The binder, an antibody Fv, covers a mostly helical patch on a helix-turn-helix transcriptional regulator from Arcobacteraceae. Nonpolar side chains from the helices and adjoining loops lie here among lysines and acidic residues.

Target sequence: MKNTEFTKDEINEVYKTIGKNVKKIREEKGISQLQLAMAIGHKAVGVISNCELCLQNKHFNIEQLVKIADVLDVNIKDFFENI

Starting design: VH: QVQLQESGAELVRPGASVKLSCKASGYTFTAFNMNWVKQRPGQGLEWIGNIDPKDGSTNYNQKFKDKATLTVDKSSNTAYIQLSSPTSEDSAVYYCTRLLPFDTYWGQGTTLTVSA VL: DIQLTQSPALMSASPGEKVTMTCSASSSVFSIYWYQQKPRSSPKPWIYLTSNLASGVPARFSGSGSGTSYSLTISSMEAEDAATYYCQQTSYYPKTFGGGTKLELK

The two are predicted to dock like this:
């Protein structure tokens, strides 16, 4: 039987790892948070900066990850390393 | 200064495997995928595939999966495309390119001619 | 696979004319990239993310569109703008290009 019950803390750690992976890949490519925000259709840095650190209960959703993977020319699975 | 320097023109007989190179400089080679694009004379552009230099993982256009093999040599910052069993339909210019929205760079292209 | 259809395949324009070419996707994409290619040269980045001009691209160029319908516009044709223009999508694998629009100076 697979464990299907996760605590909110366990799910939050998954989101934090995703945010850390996005940040790492973005920085390796020399792309600023503002550049990435604008590239995925936002006018301000907050969408990226908050989601990379999971501040204010923010996290990347699937649509954002698809767009970010496209912009950074990476496989979306790269955001899920160490999960 | 980012540069992608491709190998020189090649003339091969049908069936003689060929390997084209793309040497990268001016950036961290392992941080960016290398993409390959084919352009036949008078034809448009076709994406062949890409490779992540960090771990060698690849994505291929299914059309080219049995034709092209993408590899890298991290020690020389060089990407390669090997074409198996070339035919006249493989005669084309082959480009390496770093496809990012803000920082797209193309090599100068390598002309491959497969003579009958 | 996402098919990109560029129209027209061939067009000509006199200096000063407004030029508009289109790129239609077989299904919705997030954005379109445009490249300019002159004979015996590699493609040059021209417009990225639908509407942003690449470095060094003259302000007379613009890009627009969303979903399945995109366009490149030259507000006033100049002789140096004669080239082939390709659109590209990278939203879905395999990455695909349009067939090109060849723009000639009339």
């Amino acid at each position: 039987m697979k464990n299907t019950e996760f605590t909110k803390d366990e799910i939050n750690e998954v989101y934090k790892t995703i945010g850390k992976n996005v940040k790492k890949i973005r920085e390796e490519k020399g792309i600023s948070q503002l550049q990435l925000a604008m590239a995925i259709g936002h006018k301000a840095v907050g969408v990226i900066s908050n989601c990379e650190l999971c501040l204010q209960n923010k996290h990347f959703n699937i649509e954002q990850l698809v767009k970010i993977a496209d912009v950074l020319d990476v496989n979306i699975k790269d955001f899920f390393e160490n999960i | 200064q980012v540069q992608l320097q491709e190998s020189g023109a090649e003339l091969v007989r049908p069936g003689a495997s060929v390997k084209l190179s793309c040497k990268a400089s001016g950036y961290t080679f392992t941080a960016f995928n290398m993409n390959w694009v084919k352009q036949r004379p008078g034809q448009g552009l076709e994406w062949i595939g890409n490779i992540d230099p960090k771990d060698g993982s690849t994505n291929y256009n299914q059309k080219f999966k049995d034709k092209a093999t993408l590899t890298v040599d991290k020690s020389s910052n060089t990407a390669y495309i090997q074409l198996s069993s070339p035919t006249s339909e493989d005669s084309a210019v082959y480009y390496c390119t770093r496809l990012l929205p803000f920082d797209t760079y193309w090599g100068q292209g390598t002309t491959l001619t497969v003579s009958a | 696979d996402i098919q990109l259809t560029q129209s027209p395949a061939l067009m000509s324009a006199s200096p000063g004319e407004k030029v508009t070419m289109t790129c239609s996707a077989s299904s919705s994409v997030f954005s379109i990239y445009w490249y300019q290619q002159k004979p015996r040269s590699s493609p040059k980045p021209w417009i990225y993310l639908t509407s942003n001009l690449a470095s060094g691209v003259p302000a007379r160029f613009s890009g627009s569109g969303s979903g399945t319908s995109y366009s490149l516009t030259i507000s006033s044709m100049e002789a140096e703008d004669a080239a082939t223009y390709y659109c590209q999508q990278t939203s879905y694998y395999p990455k695909t290009f349009g067939g090109g629009t060849k723009l000639e100076l009339k």

All structures and binding effects here are model predictions, and experiments could show something different. Binder residues carry H: or L: for the heavy or light chain, and target residues have no prefix. Numbering is sequential along each chain.

At the start, CDR-H3 rests against I31, Q35, A39, V71 and L72, and CDR-H1 meets E28, K29 and D73. The light chain reaches A39, V66, D70, V71 and D73. Each design is built on and compared with the working design, the best so far.

## Design 1: CDR-L1 and CDR-L3

The binder bearing L:F30->D/L:K95->H is predicted to stick to the target less well than the starting design. Originally, L:F30 lies against V66 and L:K95 forms a salt bridge with D73. The variant cannot be placed on the target with confidence, so its contacts are unknown. Aspartate is a poor match for a nonpolar neighbor and histidine is mostly uncharged, but their effects cannot be separated. Neither change is kept.

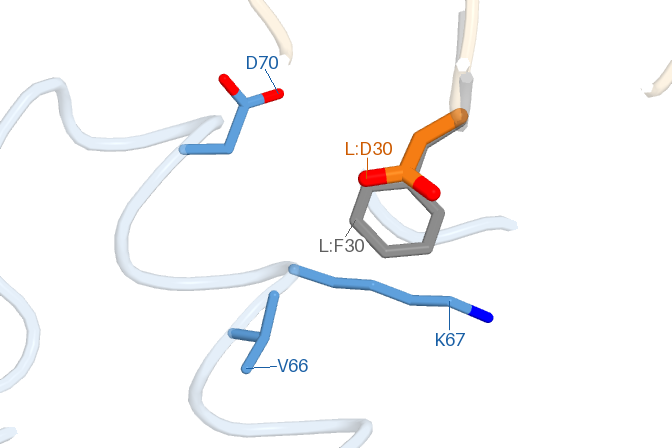
The L:F30->D change near V66, K67 and D70, with the old side chain in gray, the new one in orange and target residues in blue. Here and below, any dashes link polar atoms that lie close in one sampled model; the text follows the consensus of the predictions, so the two can differ.

## Design 2: H:57 in CDR-H2

For H:S57->E, the prediction is essentially no effect on binding. Neither serine nor the longer, negatively charged glutamate holds a steady contact with the target, which probably explains the indifference. The working design keeps serine.

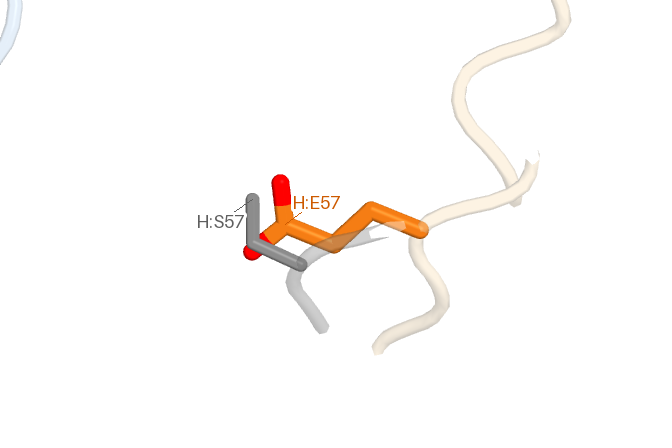
The H:S57->E change, with no target residue close enough to be drawn.

## Design 3: L:91 in CDR-L3

In the computational screen, L:S91->G is predicted to leave binding about the same. Serine only grazes D70, and so does glycine. The hydroxyl appears to contribute little in this design, and the change is not adopted.

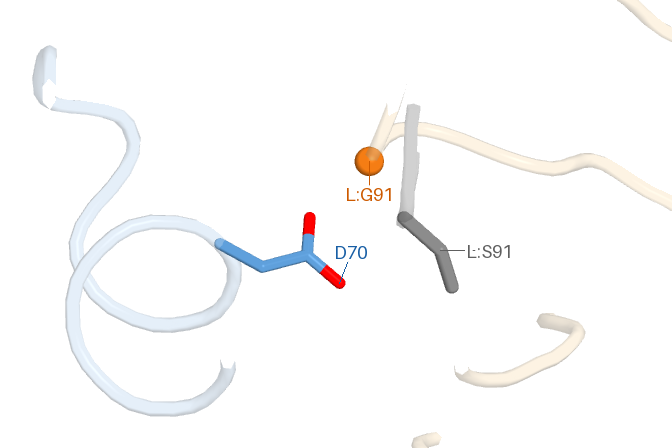
The L:S91->G change beside D70.

## Design 4: L:95 in CDR-L3

The thing to know about L:K95->N is that it leaves the modelled interaction about as strong as before. The salt bridge to D73 disappears, and asparagine finds no lasting partner. H:N35 also loses its hydrogen bond to D73, while H:N33 and H:L100 settle against that residue. Either this packing compensates or the salt bridge is worth little, as is common near solvent. Lysine stays.

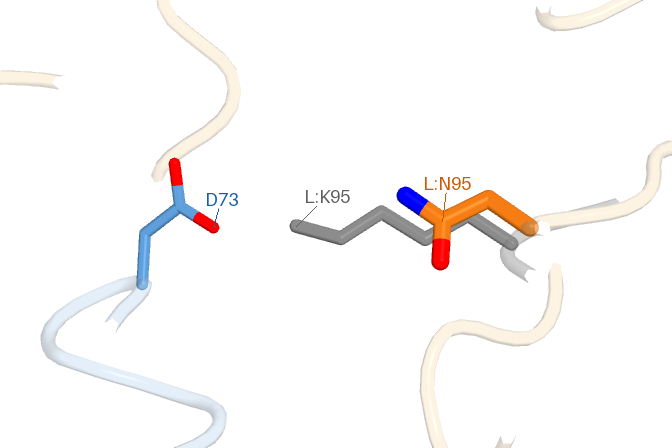
The L:K95->N change beside D73.

## Design 5: L:49 in CDR-L2

The L:L49->R variant has weaker predicted binding than the working design. Leucine lies against A39 and V71. Arginine keeps both contacts, adds I40 and hydrogen bonds to the A39 backbone, but it also brings a positive charge close to K67.

Elsewhere, H:F102 gains V71, L:Y33 bonds to D70, and H:N33 gains a hydrogen bond to D73 as H:N35 loses one. Repulsion from K67, or the cost of placing a charge against nonpolar residues, may outweigh the additions. The change is dropped.

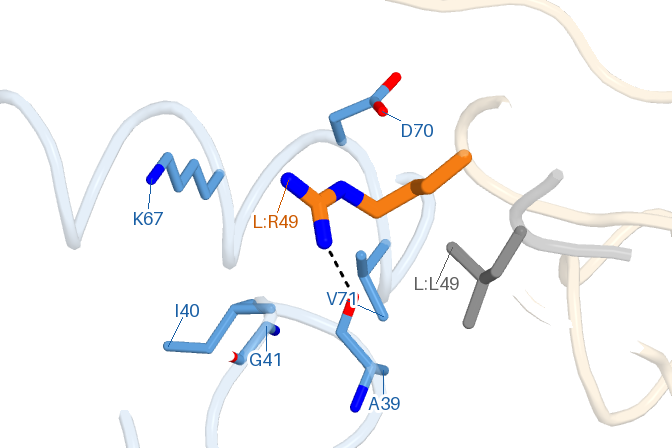
The L:L49->R change among A39, I40, G41, K67, D70 and V71.

## Design 6: L:49 again

The binder bearing L:L49->P is expected to hold the target better than the working design. Leucine's packing on A39 and V71 gives way to a light brush against M38 and A39, while H:N33 gains packing on D73. The contacts do not readily explain the gain, though proline's restricted backbone might influence how the loop sits. This becomes the working design.

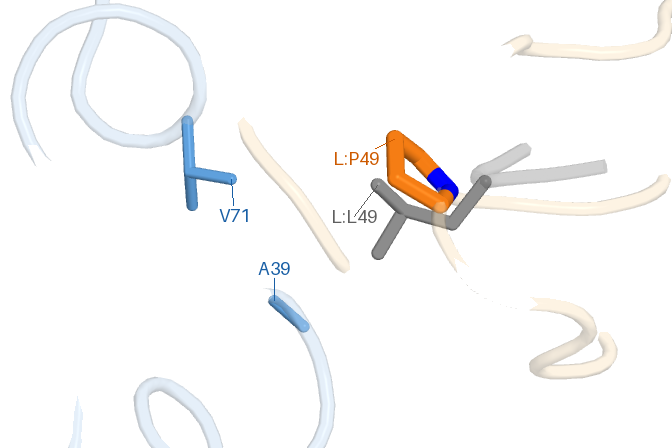
The L:L49->P change near A39 and V71.

## Design 7: H:100 in CDR-H3

For H:L100->F, the prediction is enhanced binding. Leucine touches K29 and L72 in the working design, and phenylalanine extends that reach to I31 and D73. The broad ring plausibly covers more of the nonpolar surface formed by I31, L72 and the hydrocarbon stem of K29.

Nearby, H:F102 gains packing on I31 and V71. L:F30 shifts from K67 to D70, L:T90 loses its hydrogen bond to D70, and H:N33 no longer packs on D73. The change is carried forward alongside L:P49.

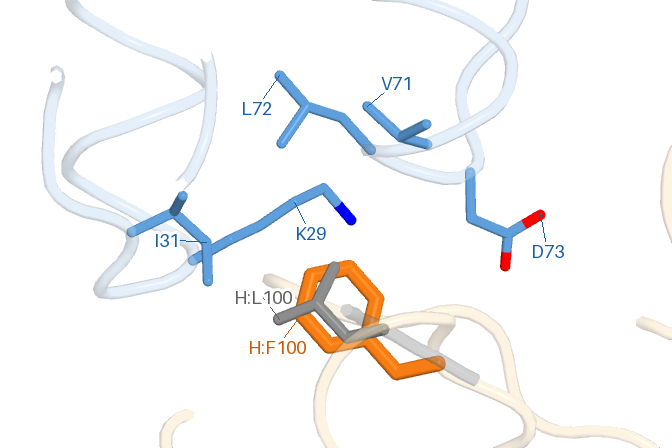
The H:L100->F change among K29, I31, V71, L72 and D73.

## Design 8: H:102 in CDR-H3

In the screen, H:F102->Y is predicted to weaken binding sharply. Phenylalanine nestles against I31, Q35, A39 and V71, whereas tyrosine retains only A39. L:T90 regains its bond to D70 as L:F30 leaves that residue. The added hydroxyl probably finds neither room nor a partner in this largely nonpolar site, displacing the ring. Phenylalanine stays.

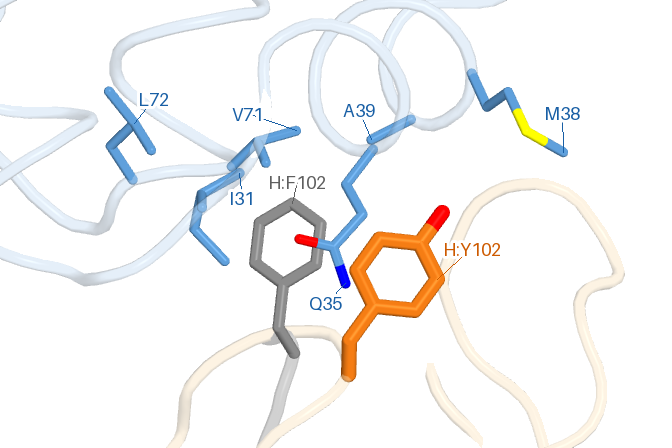
The H:F102->Y change among I31, Q35, M38, A39, V71 and L72.

## Design 9: H:102 again

The H:F102->W change weakens the predicted interaction. Tryptophan keeps all of phenylalanine's partners and adds L36 and L72, but neighboring H:P101 loses V71. L:F30 again leaves D70 while L:T90 bonds to it, and H:N33 packs on D73.

The bulkier ring may gain its contacts at the expense of the rest of the loop. Together with tyrosine, it suggests a site suited to phenylalanine's size and lack of polar groups. The change is not kept.

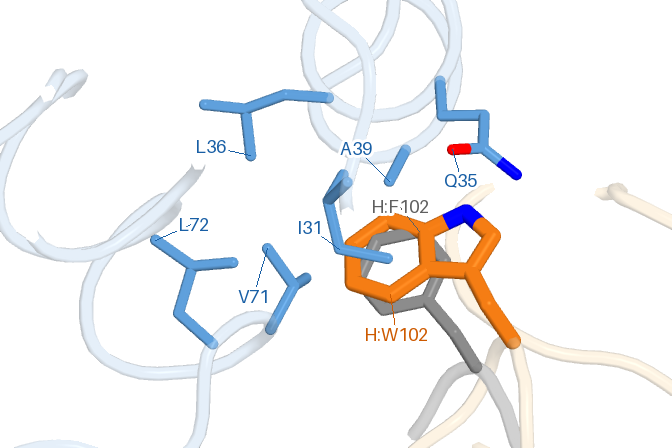
The H:F102->W change among I31, Q35, L36, A39, V71 and L72.

## Design 10: H:55 in CDR-H2

The H:D55->N variant has computed binding on par with the working design. The change removes a negative charge while preserving shape, and neither residue engages the target steadily. Charge here seems to matter little, and aspartate remains.

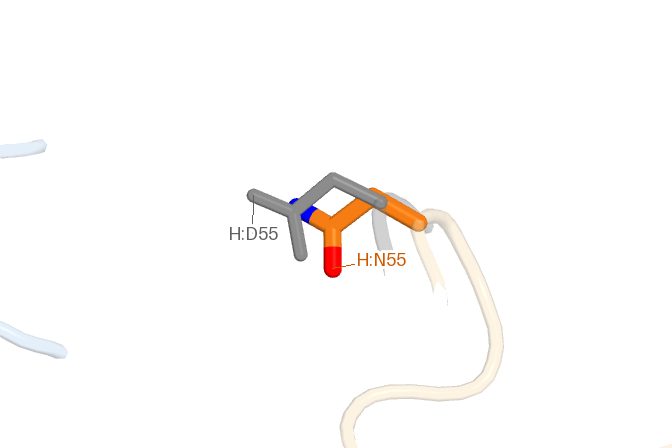
The H:D55->N change, with no target residue near enough to be shown.

## Design 11: H:32 in CDR-H1

The binder bearing H:F32->I is predicted to stick less well than the working design. Both side chains rest on K29, so the contacts alone do not account for the loss. A flat aromatic face may suit lysine's long stem and positive tip better than a branched aliphatic group does. The change is set aside.

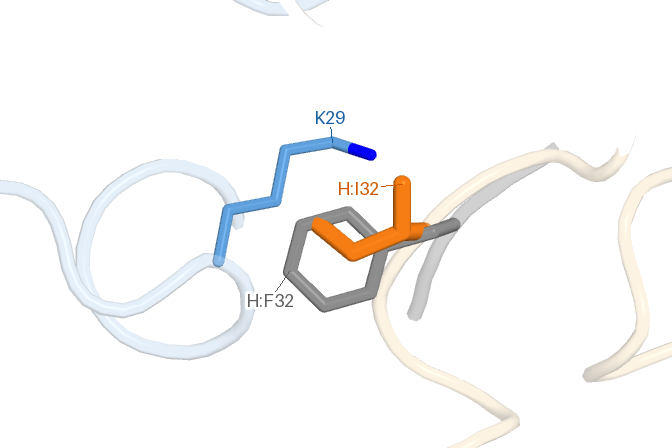
The H:F32->I change beside K29.

## Design 12: H:32 again

For H:F32->M, the prediction is greatly reduced binding. Methionine also reaches K29. Elsewhere, H:N33 packs on D73, and L:T90 bonds to D70 as L:F30 moves off it. These shifts do not explain the size of the loss, but both replacements point to a need for the ring, whether to meet K29 or to support the binder's loops. Phenylalanine is retained.

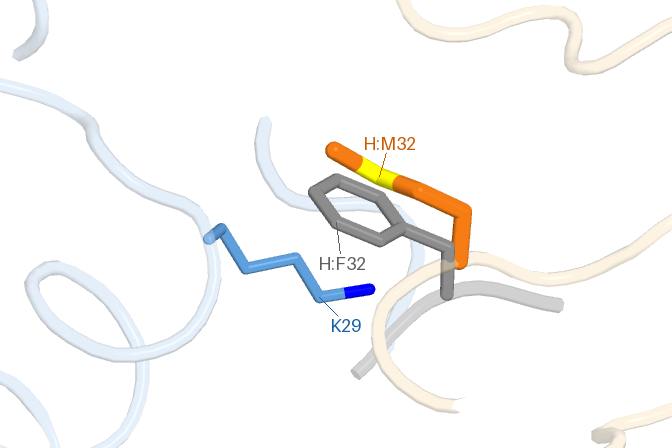
The H:F32->M change beside K29.

## Design 13: CDR-H1 and CDR-H2

In the screen, H:A31->V/H:K54->R is predicted to leave binding roughly unchanged. Valine preserves alanine's backbone hydrogen bond to K29 and adds packing on E28 and K29. Arginine maintains the salt bridge that H:K54 makes with E28 in the working design, and H:F102 picks up L36. The pair conserves the existing polar links, which may be why it is tolerated, though opposing effects could cancel. Neither change is adopted.

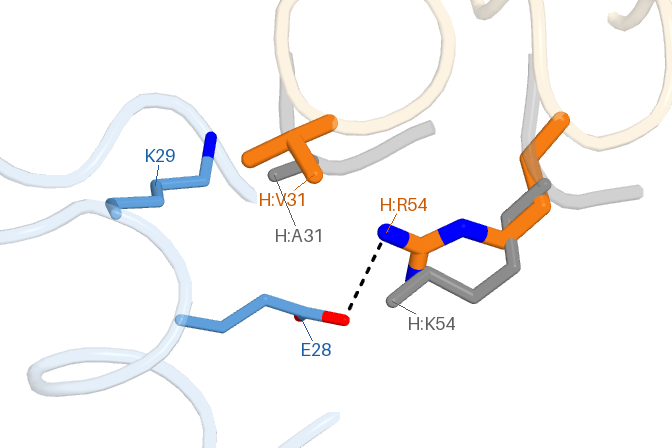
The H:A31->V/H:K54->R changes near E28 and K29.

## Design 14: H:54 in CDR-H2

The point about H:K54->H is that it weakens the modelled interaction. Lysine's salt bridge to E28 is lost, and histidine makes no stable contact in its place. H:F102 gains L36, while L:F30 loses D70. Histidine is shorter and mostly neutral, so this result and the arginine variant suggest that E28 favors a long, positive partner. Lysine stays.

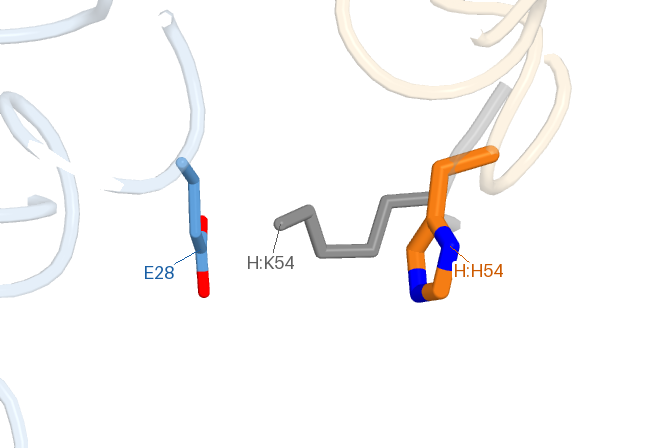
The H:K54->H change near E28.

## Design 15: CDR-H2 and CDR-L2

The H:S57->E/L:P49->L variant has stronger predicted binding than the working design. Neither H:S57 nor L:P49 has a steady contact beforehand. Glutamate now grazes K77, the restored leucine brushes A39 and V71, and H:P101 gains packing on D73.

Attraction to K77 and a little nonpolar contact could both help, but neither change can take the credit. Glutamate alone made no difference earlier, and proline was preferred to leucine before H:F100 arrived, so their effects may depend on the surrounding sequence. Both changes are kept.

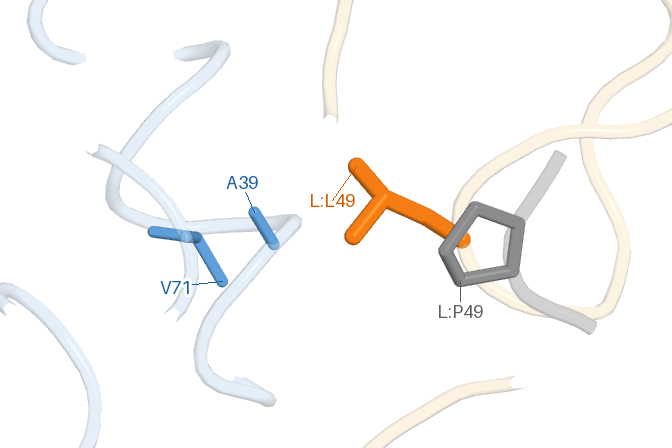
The L:P49->L change near A39 and V71.

## What the predictions favor

Design 15 is the best overall, with a confidently modelled interface and far stronger predicted binding than the start. It differs from the start only by H:S57->E/H:L100->F, since L:49 has returned to leucine.

Final design: VH: QVQLQESGAELVRPGASVKLSCKASGYTFTAFNMNWVKQRPGQGLEWIGNIDPKDGETNYNQKFKDKATLTVDKSSNTAYIQLSSPTSEDSAVYYCTRLFPFDTYWGQGTTLTVSA VL: DIQLTQSPALMSASPGEKVTMTCSASSSVFSIYWYQQKPRSSPKPWIYLTSNLASGVPARFSGSGSGTSYSLTISSMEAEDAATYYCQQTSYYPKTFGGGTKLELK

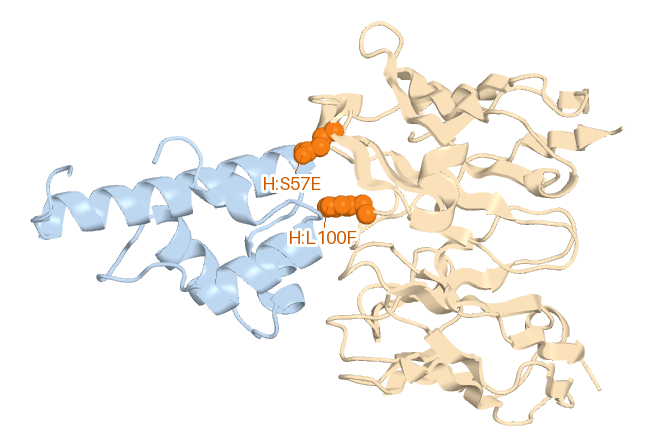
The final complex, with the target in pale blue, the binder in pale orange and side chains that differ from the start as orange spheres.

The predictions favor an aromatic center. H:F100 covers K29, I31, L72 and D73, while H:F102 fits against I31, Q35, A39 and V71. Between them, H:P101 rests on V71 and D73. H:F32 supplies another ring against K29, which also hydrogen bonds to the H:A31 backbone.

Around this center, the models favor a long, positive side chain at H:54 facing E28. L:F30 lies on V66 and D70 and is worth keeping, although it is never changed alone. H:N33 and L:K95 engage D73, and L:S91 bonds to D70 in the final model, but both light-chain positions tolerate a substitution in the starting design. L:49 accepts leucine or proline depending on context, and glutamate at H:57 is favored only as part of a pair.

The predictions argue against tyrosine or tryptophan at H:102, isoleucine or methionine at H:32, histidine at H:54, arginine at L:49 near K67, and the combination L:F30->D/L:K95->H. On this surface, matching shape and charge appears to matter more than simply touching more residues.